Designing a minibinder against a bAvd-like domain

The target is a bAvd-like domain-containing protein from Bacteria candidate phyla.

Target sequence: MDHNSISLIPKAYELHKNLYQVLKTFPKGDKYNLGNEIKLNSINLLELFLEAESTPKEWKMPLLNKANVKLSMLKLFIRLANDLGIIDQKTMINIQEQLQEVGRMLGGWIKFLTKT

Starting binder: DELVDEIIEFLDDAINKNESVEDLKDTAAFAAQLVEEILGEDDVKKVEKELKKIAKKNGSGKSVEKLLESLNKKELKELAKFMKKLFKKYKKKQ

A model of the two together, with the target as the first chain:
Amino acid sequence: MDHNSISLIPKAYELHKNLYQVLKTFPKGDKYNLGNEIKLNSINLLELFLEAESTPKEWKMPLLNKANVKLSMLKLFIRLANDLGIIDQKTMINIQEQLQEVGRMLGGWIKFLTKT
Amino acid sequence: DELVDEIIEFLDDAINKNESVEDLKDTAAFAAQLVEEILGEDDVKKVEKELKKIAKKNGSGKSVEKLLESLNKKELKELAKFMKKLFKKYKKKQ
């Protein structure tokens, strides 16, 4: 019955779903540029978490470190989208809160692997 | 179960060592996810209830994530102790 062995993946899925809906509202020019970067980084983040889940302990860290980079890129691009007026402040804050939530769990996972 | 032992040690380290507030928040968030995945939804509800009790002075209207972000170091260690007890209880039943 358990479809996910790590709660982090459901949270990353909800983040991706929220980003997908927000990206539908991007002006056409921004969809192909900044919007595409946000989409690709979000997809890559989810892929990295899925791969890390099924990877032996000794190989997880490089994947999780790459996931941290993708998360940082998303934080930067969402701030940029707000700076450029593409999304309003409420939307940006909502997404940044989701990114922080994922970041907490990812950071905890990295710490857990380092200590064990 | 070796995983449960590792989680207990992880929480014990957070309680007893001088970790930053930011590190303790990461530890608590990840440990709470493991409570859900390993111990189940009933134990997640116990963690949420305990979190609200610990953060009592901040009010109960905030989300779990916002309450976690509001905790100081002492309060985060209290939450870690509570989760450690849940994992120990689970281990004893195994």

All structures and effects on binding described here are computed, and none has been measured.

What does D26S do to a binder aspartate that lies against the target's R104 and G107 and forms a salt bridge with R104? The predicted effect is strongly negative. Serine only grazes that surface, and the binder's E22 also loses its bonds to R104. New contacts elsewhere apparently cannot make up for losing the acid.

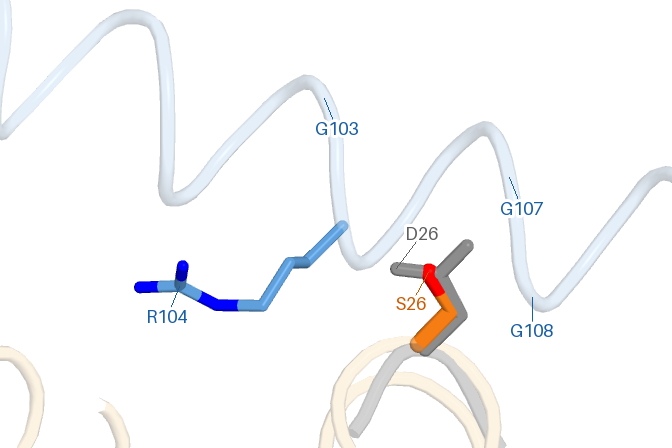
D26S near target G103, R104, G107 and G108, with the old side chain gray, the new one orange and target residues blue. Only one of the repeated predictions is pictured each time, with dashes for its possible hydrogen bonds; the discussion ignores those that don't recur across predictions.

The binder's K25 rests against target R104, one positive charge beside another, so how does K25Q fare? The modelled interaction gets weaker. Glutamine scarcely reaches R104, and the binder's E22 and D26 lose their salt bridges to it. Lysine may help organize these acids despite the like charge.

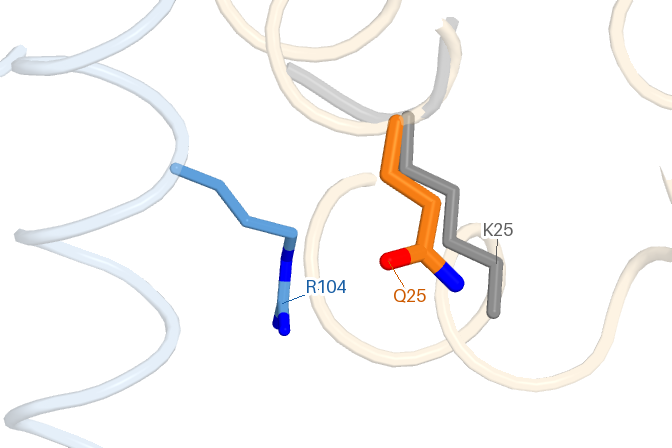
K25Q beside target R104.

What about T27I, where the binder's threonine only brushes target G108 and K111? The predicted effect is positive, and this variant becomes the parent sequence. Isoleucine makes hardly any contact either, but neighboring D26 gains packing and a salt bridge with K111. The benefit is probably indirect, perhaps through a steadier second helix.

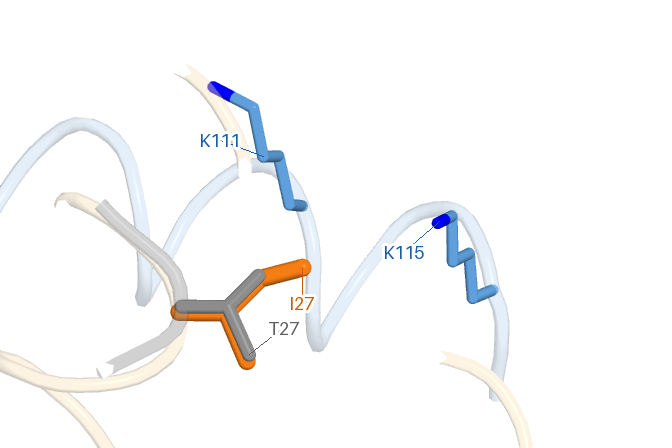
T27I with target K111 and K115.

In the binder's fourth helix, E69 forms a salt bridge with target R104. What follows from E69F? The modelled interaction weakens. The ring lies against target E101 and R104, but this packing seems a poor exchange for a charge pair.

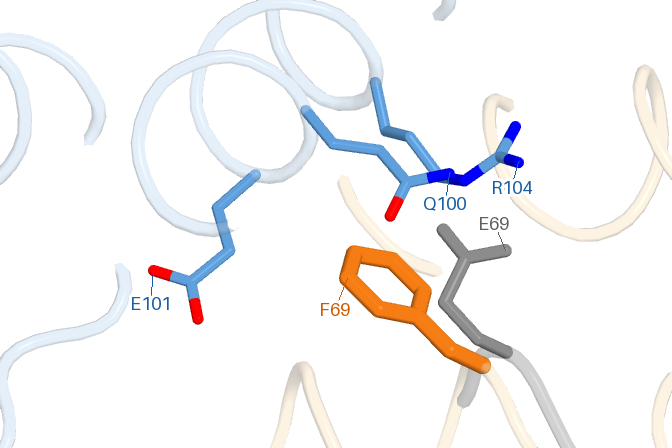
E69F with target Q100, E101 and R104.

How does E48W play out in the third helix, where the binder's glutamate makes only glancing contact with target I6? The prediction is essentially unchanged, so the parent sequence stays. Tryptophan finds no lasting contact, suggesting that this position lies outside the working interface.

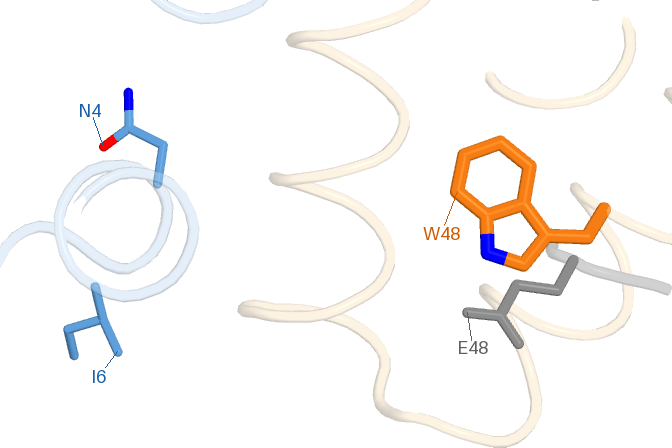
E48W near target N4 and I6.

The binder's loop residue E19 makes a salt bridge with target K115. What happens with E19L? The modelled interaction gets much weaker. Leucine has no consistent partner and the binder sits differently, so the charge pair may help fix its orientation.

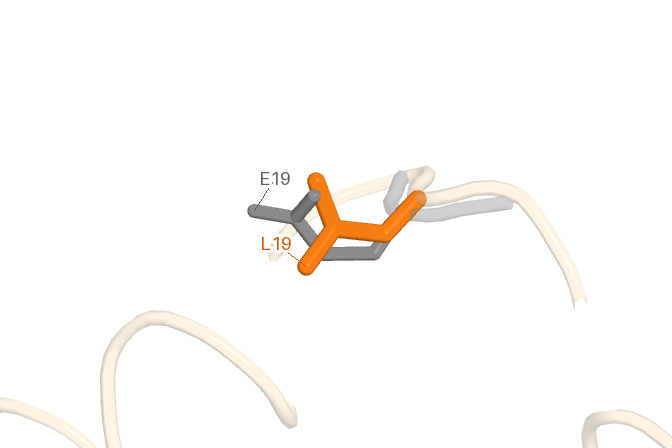
E19L, with the parent binder superimposed on the variant's pose.

In the binder's first helix, E6 pairs with target K57 and rests on F112 and T116. Where does E6L lead? To a large negative predicted effect. Leucine keeps the packing but loses the salt bridge, and a purely hydrophobic group may be ill suited to this partly polar spot.

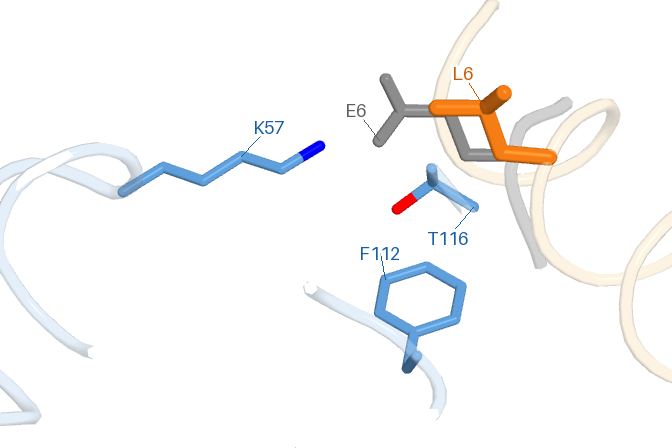
E6L with target K57, F112 and T116.

What comes of reversing a charge with E37K, when the binder's glutamate hardly contacts target S7? The modelled interaction is far weaker. Lysine instead grazes target N33 and L80, and the binder's K66 loses its salt bridge to target E97. This suggests a shifted binder, though the faint original contact does not explain why.

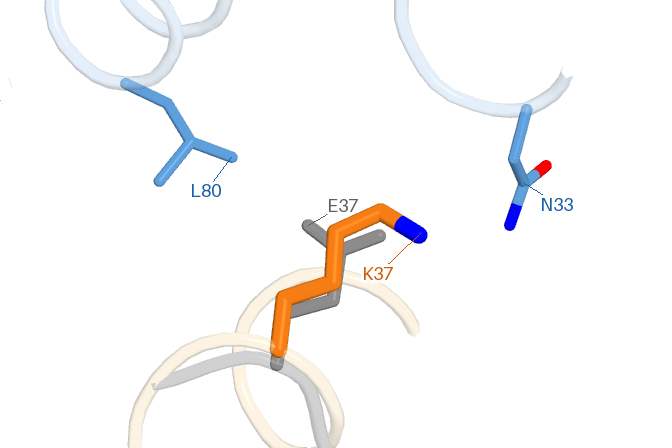
E37K near target N33 and L80, with the parent binder superimposed on the variant's pose.

And E69K, at the binder glutamate that pairs with target R104? The predicted effect is negative. Lysine makes little contact with R104, and the binder's E22 loses its backbone hydrogen bond with that arginine. Binder E65 picks up a salt bridge to R104, but apparently does not fully replace E69.

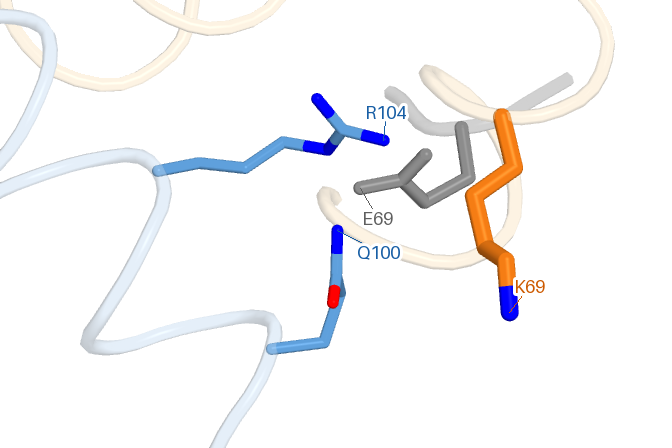
E69K with target Q100 and R104.

Return to the binder's E6, with its bridge to target K57 and packing on F112 and T116. How does E6H compare? The modelled interaction weakens, though less than with leucine. Histidine likewise keeps only the packing, and its polarity may soften the loss.

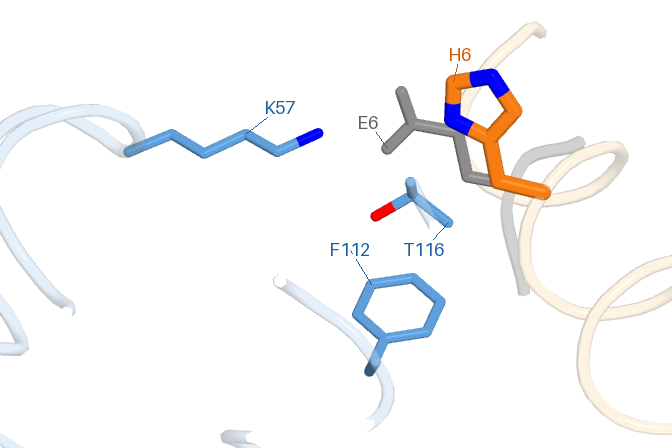
E6H with target K57, F112 and T116.

The binder's F10, also in the first helix, nestles against target K111, F112 and K115. What does F10D bring? A strongly negative predicted effect. The variant cannot be placed reliably on the target, so there are no contacts to interpret. Nearby lysines might seem to invite an acid, but the ring's broad nonpolar surface probably matters more.

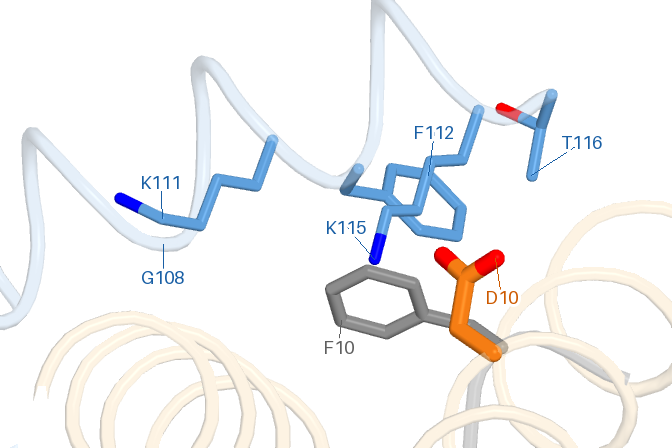
F10D superimposed on the parent's pose, with target G108, K111, F112, K115 and T116.

What if that same ring, lying across target K111, F112 and K115, is replaced by an uncharged residue in F10T? Again the modelled interaction gets much weaker. Threonine retains only F112, and is presumably too short to cover the hydrocarbon stems of the lysines.

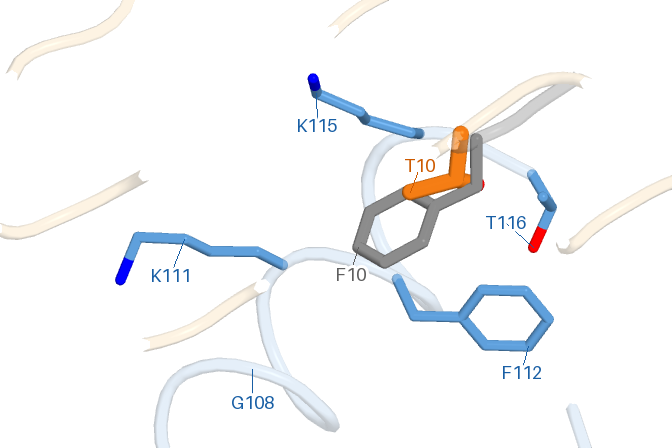
F10T with target G108, K111, F112, K115 and T116.

How does E6Q affect the binder position that pairs with target K57 and touches F112 and T116? The predicted effect is about neutral, and the parent sequence is kept. Glutamine preserves the packing without the salt bridge, so losing that bridge cannot alone explain the leucine and histidine results. A flexible, polar side chain of glutamate's shape seems to be what counts.

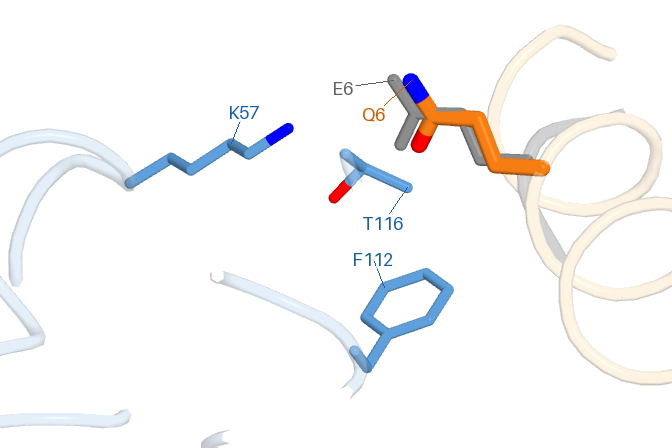
E6Q with target K57, F112 and T116.

The binder's F30, in the second helix, lies over target G108, W109 and F112. What is the result of F30I? The predicted effect is large and negative, and no dependable binding arrangement emerges. Glycine leaves room on a helix surface for a flat ring, and shorter, branched isoleucine probably cannot fill that space.

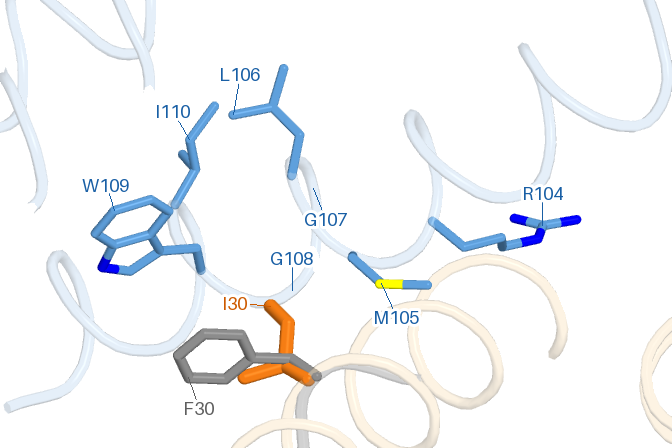
F30I superimposed on the parent's pose, with target residues R104 through I110.

What of I7W, which enlarges a binder side chain resting on target F112? The modelled interaction becomes far weaker. Tryptophan still touches F112, so the contacts give no explanation. Crowding of its neighbors is one possibility.

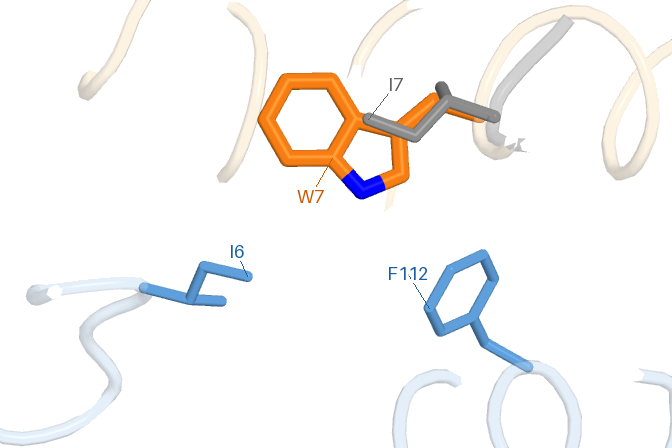
I7W with target I6 and F112.

What does E69Q do, keeping the shape of the binder's partner for target R104 while removing its charge? The predicted effect is negative. Glutamine hydrogen-bonds to target Q100, and as with lysine, binder E65 pairs with R104 while E22 loses its backbone bond. With aromatic, basic and amide replacements all falling short, the negative charge appears to matter here.

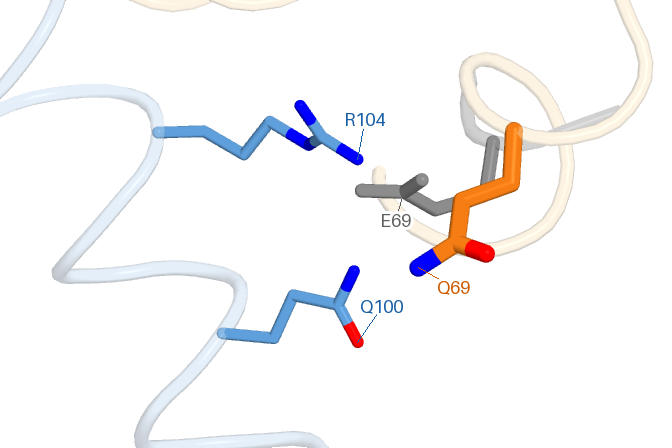
E69Q with target Q100 and R104.

In the second helix, the binder's Q33 touches target S7 and L8 and hydrogen-bonds to the L8 backbone. How does Q33F turn out? The modelled interaction gets stronger, and the mutation joins T27I in the parent sequence. The ring settles against target L8, K11 and M105, while binder L3 gains packing on target M1, H3 and I6. This added packing probably outweighs the lost hydrogen bonds, including that from binder E36 to target S7.

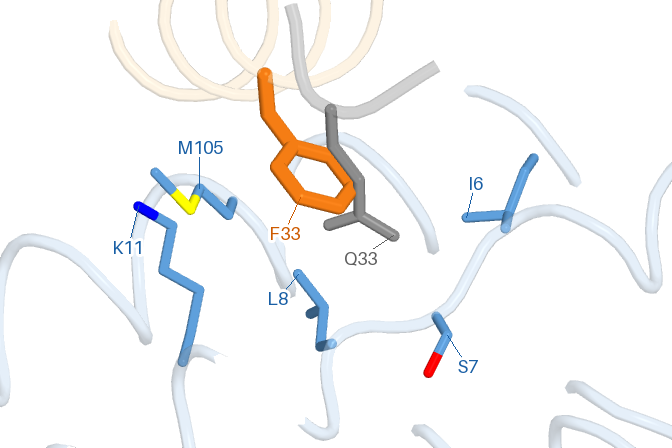
Q33F with target I6, S7, L8, K11 and M105.

The binder's D26 now touches target G107 and forms salt bridges with R104 and K111. What does D26N make of that? The modelled interaction weakens. Asparagine keeps G107 and hydrogen-bonds to R104, but the salt bridges are gone, even as binder E19 and E65 pair with K111 and R104. Together with serine, this suggests that the site calls for an acid.

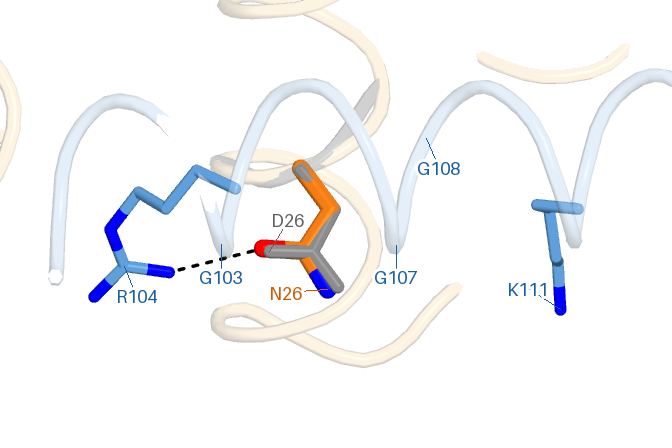
D26N with target G103, R104, G107, G108 and K111.

The best design overall is T27I+Q33F. Its modelled interaction is much stronger than that of the starting binder, and its interface is predicted with confidence.

Final binder: DELVDEIIEFLDDAINKNESVEDLKDIAAFAAFLVEEILGEDDVKKVEKELKKIAKKNGSGKSVEKLLESLNKKELKELAKFMKKLFKKYKKKQ

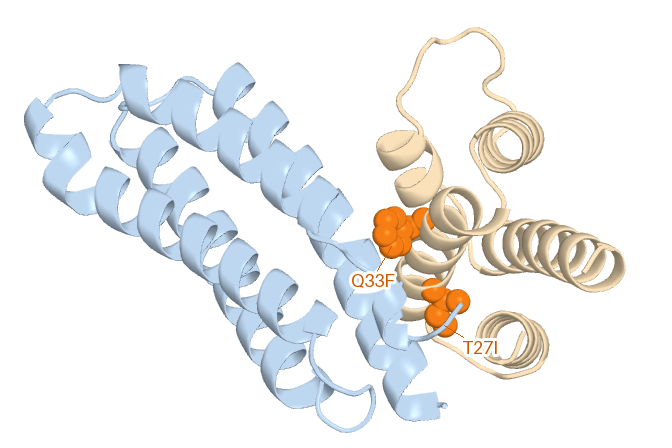
The final complex, with the target pale blue, the binder pale orange and the side chains that differ from the start shown as orange spheres.

What, then, does this target want from a binder? The predictions favor a hydrophobic center, with the binder's F10 and F30 covering the target helix around G108 and F112, and L3 and I7 alongside. Phenylalanine at binder position 33 extends this packing to target L8 and M105, and isoleucine at 27 seems to help indirectly.

Around that center, the predictions favor acids facing the target's basic residues: binder D26 between R104 and K111, E69 at R104, and E19 at K115. Binder position 6 accepts glutamate or glutamine, and K25 is worth keeping despite its closeness to R104. They disfavor shrinking F10 or F30, removing the charge from those acids, and placing leucine or histidine at 6, tryptophan at 7 or lysine at 37.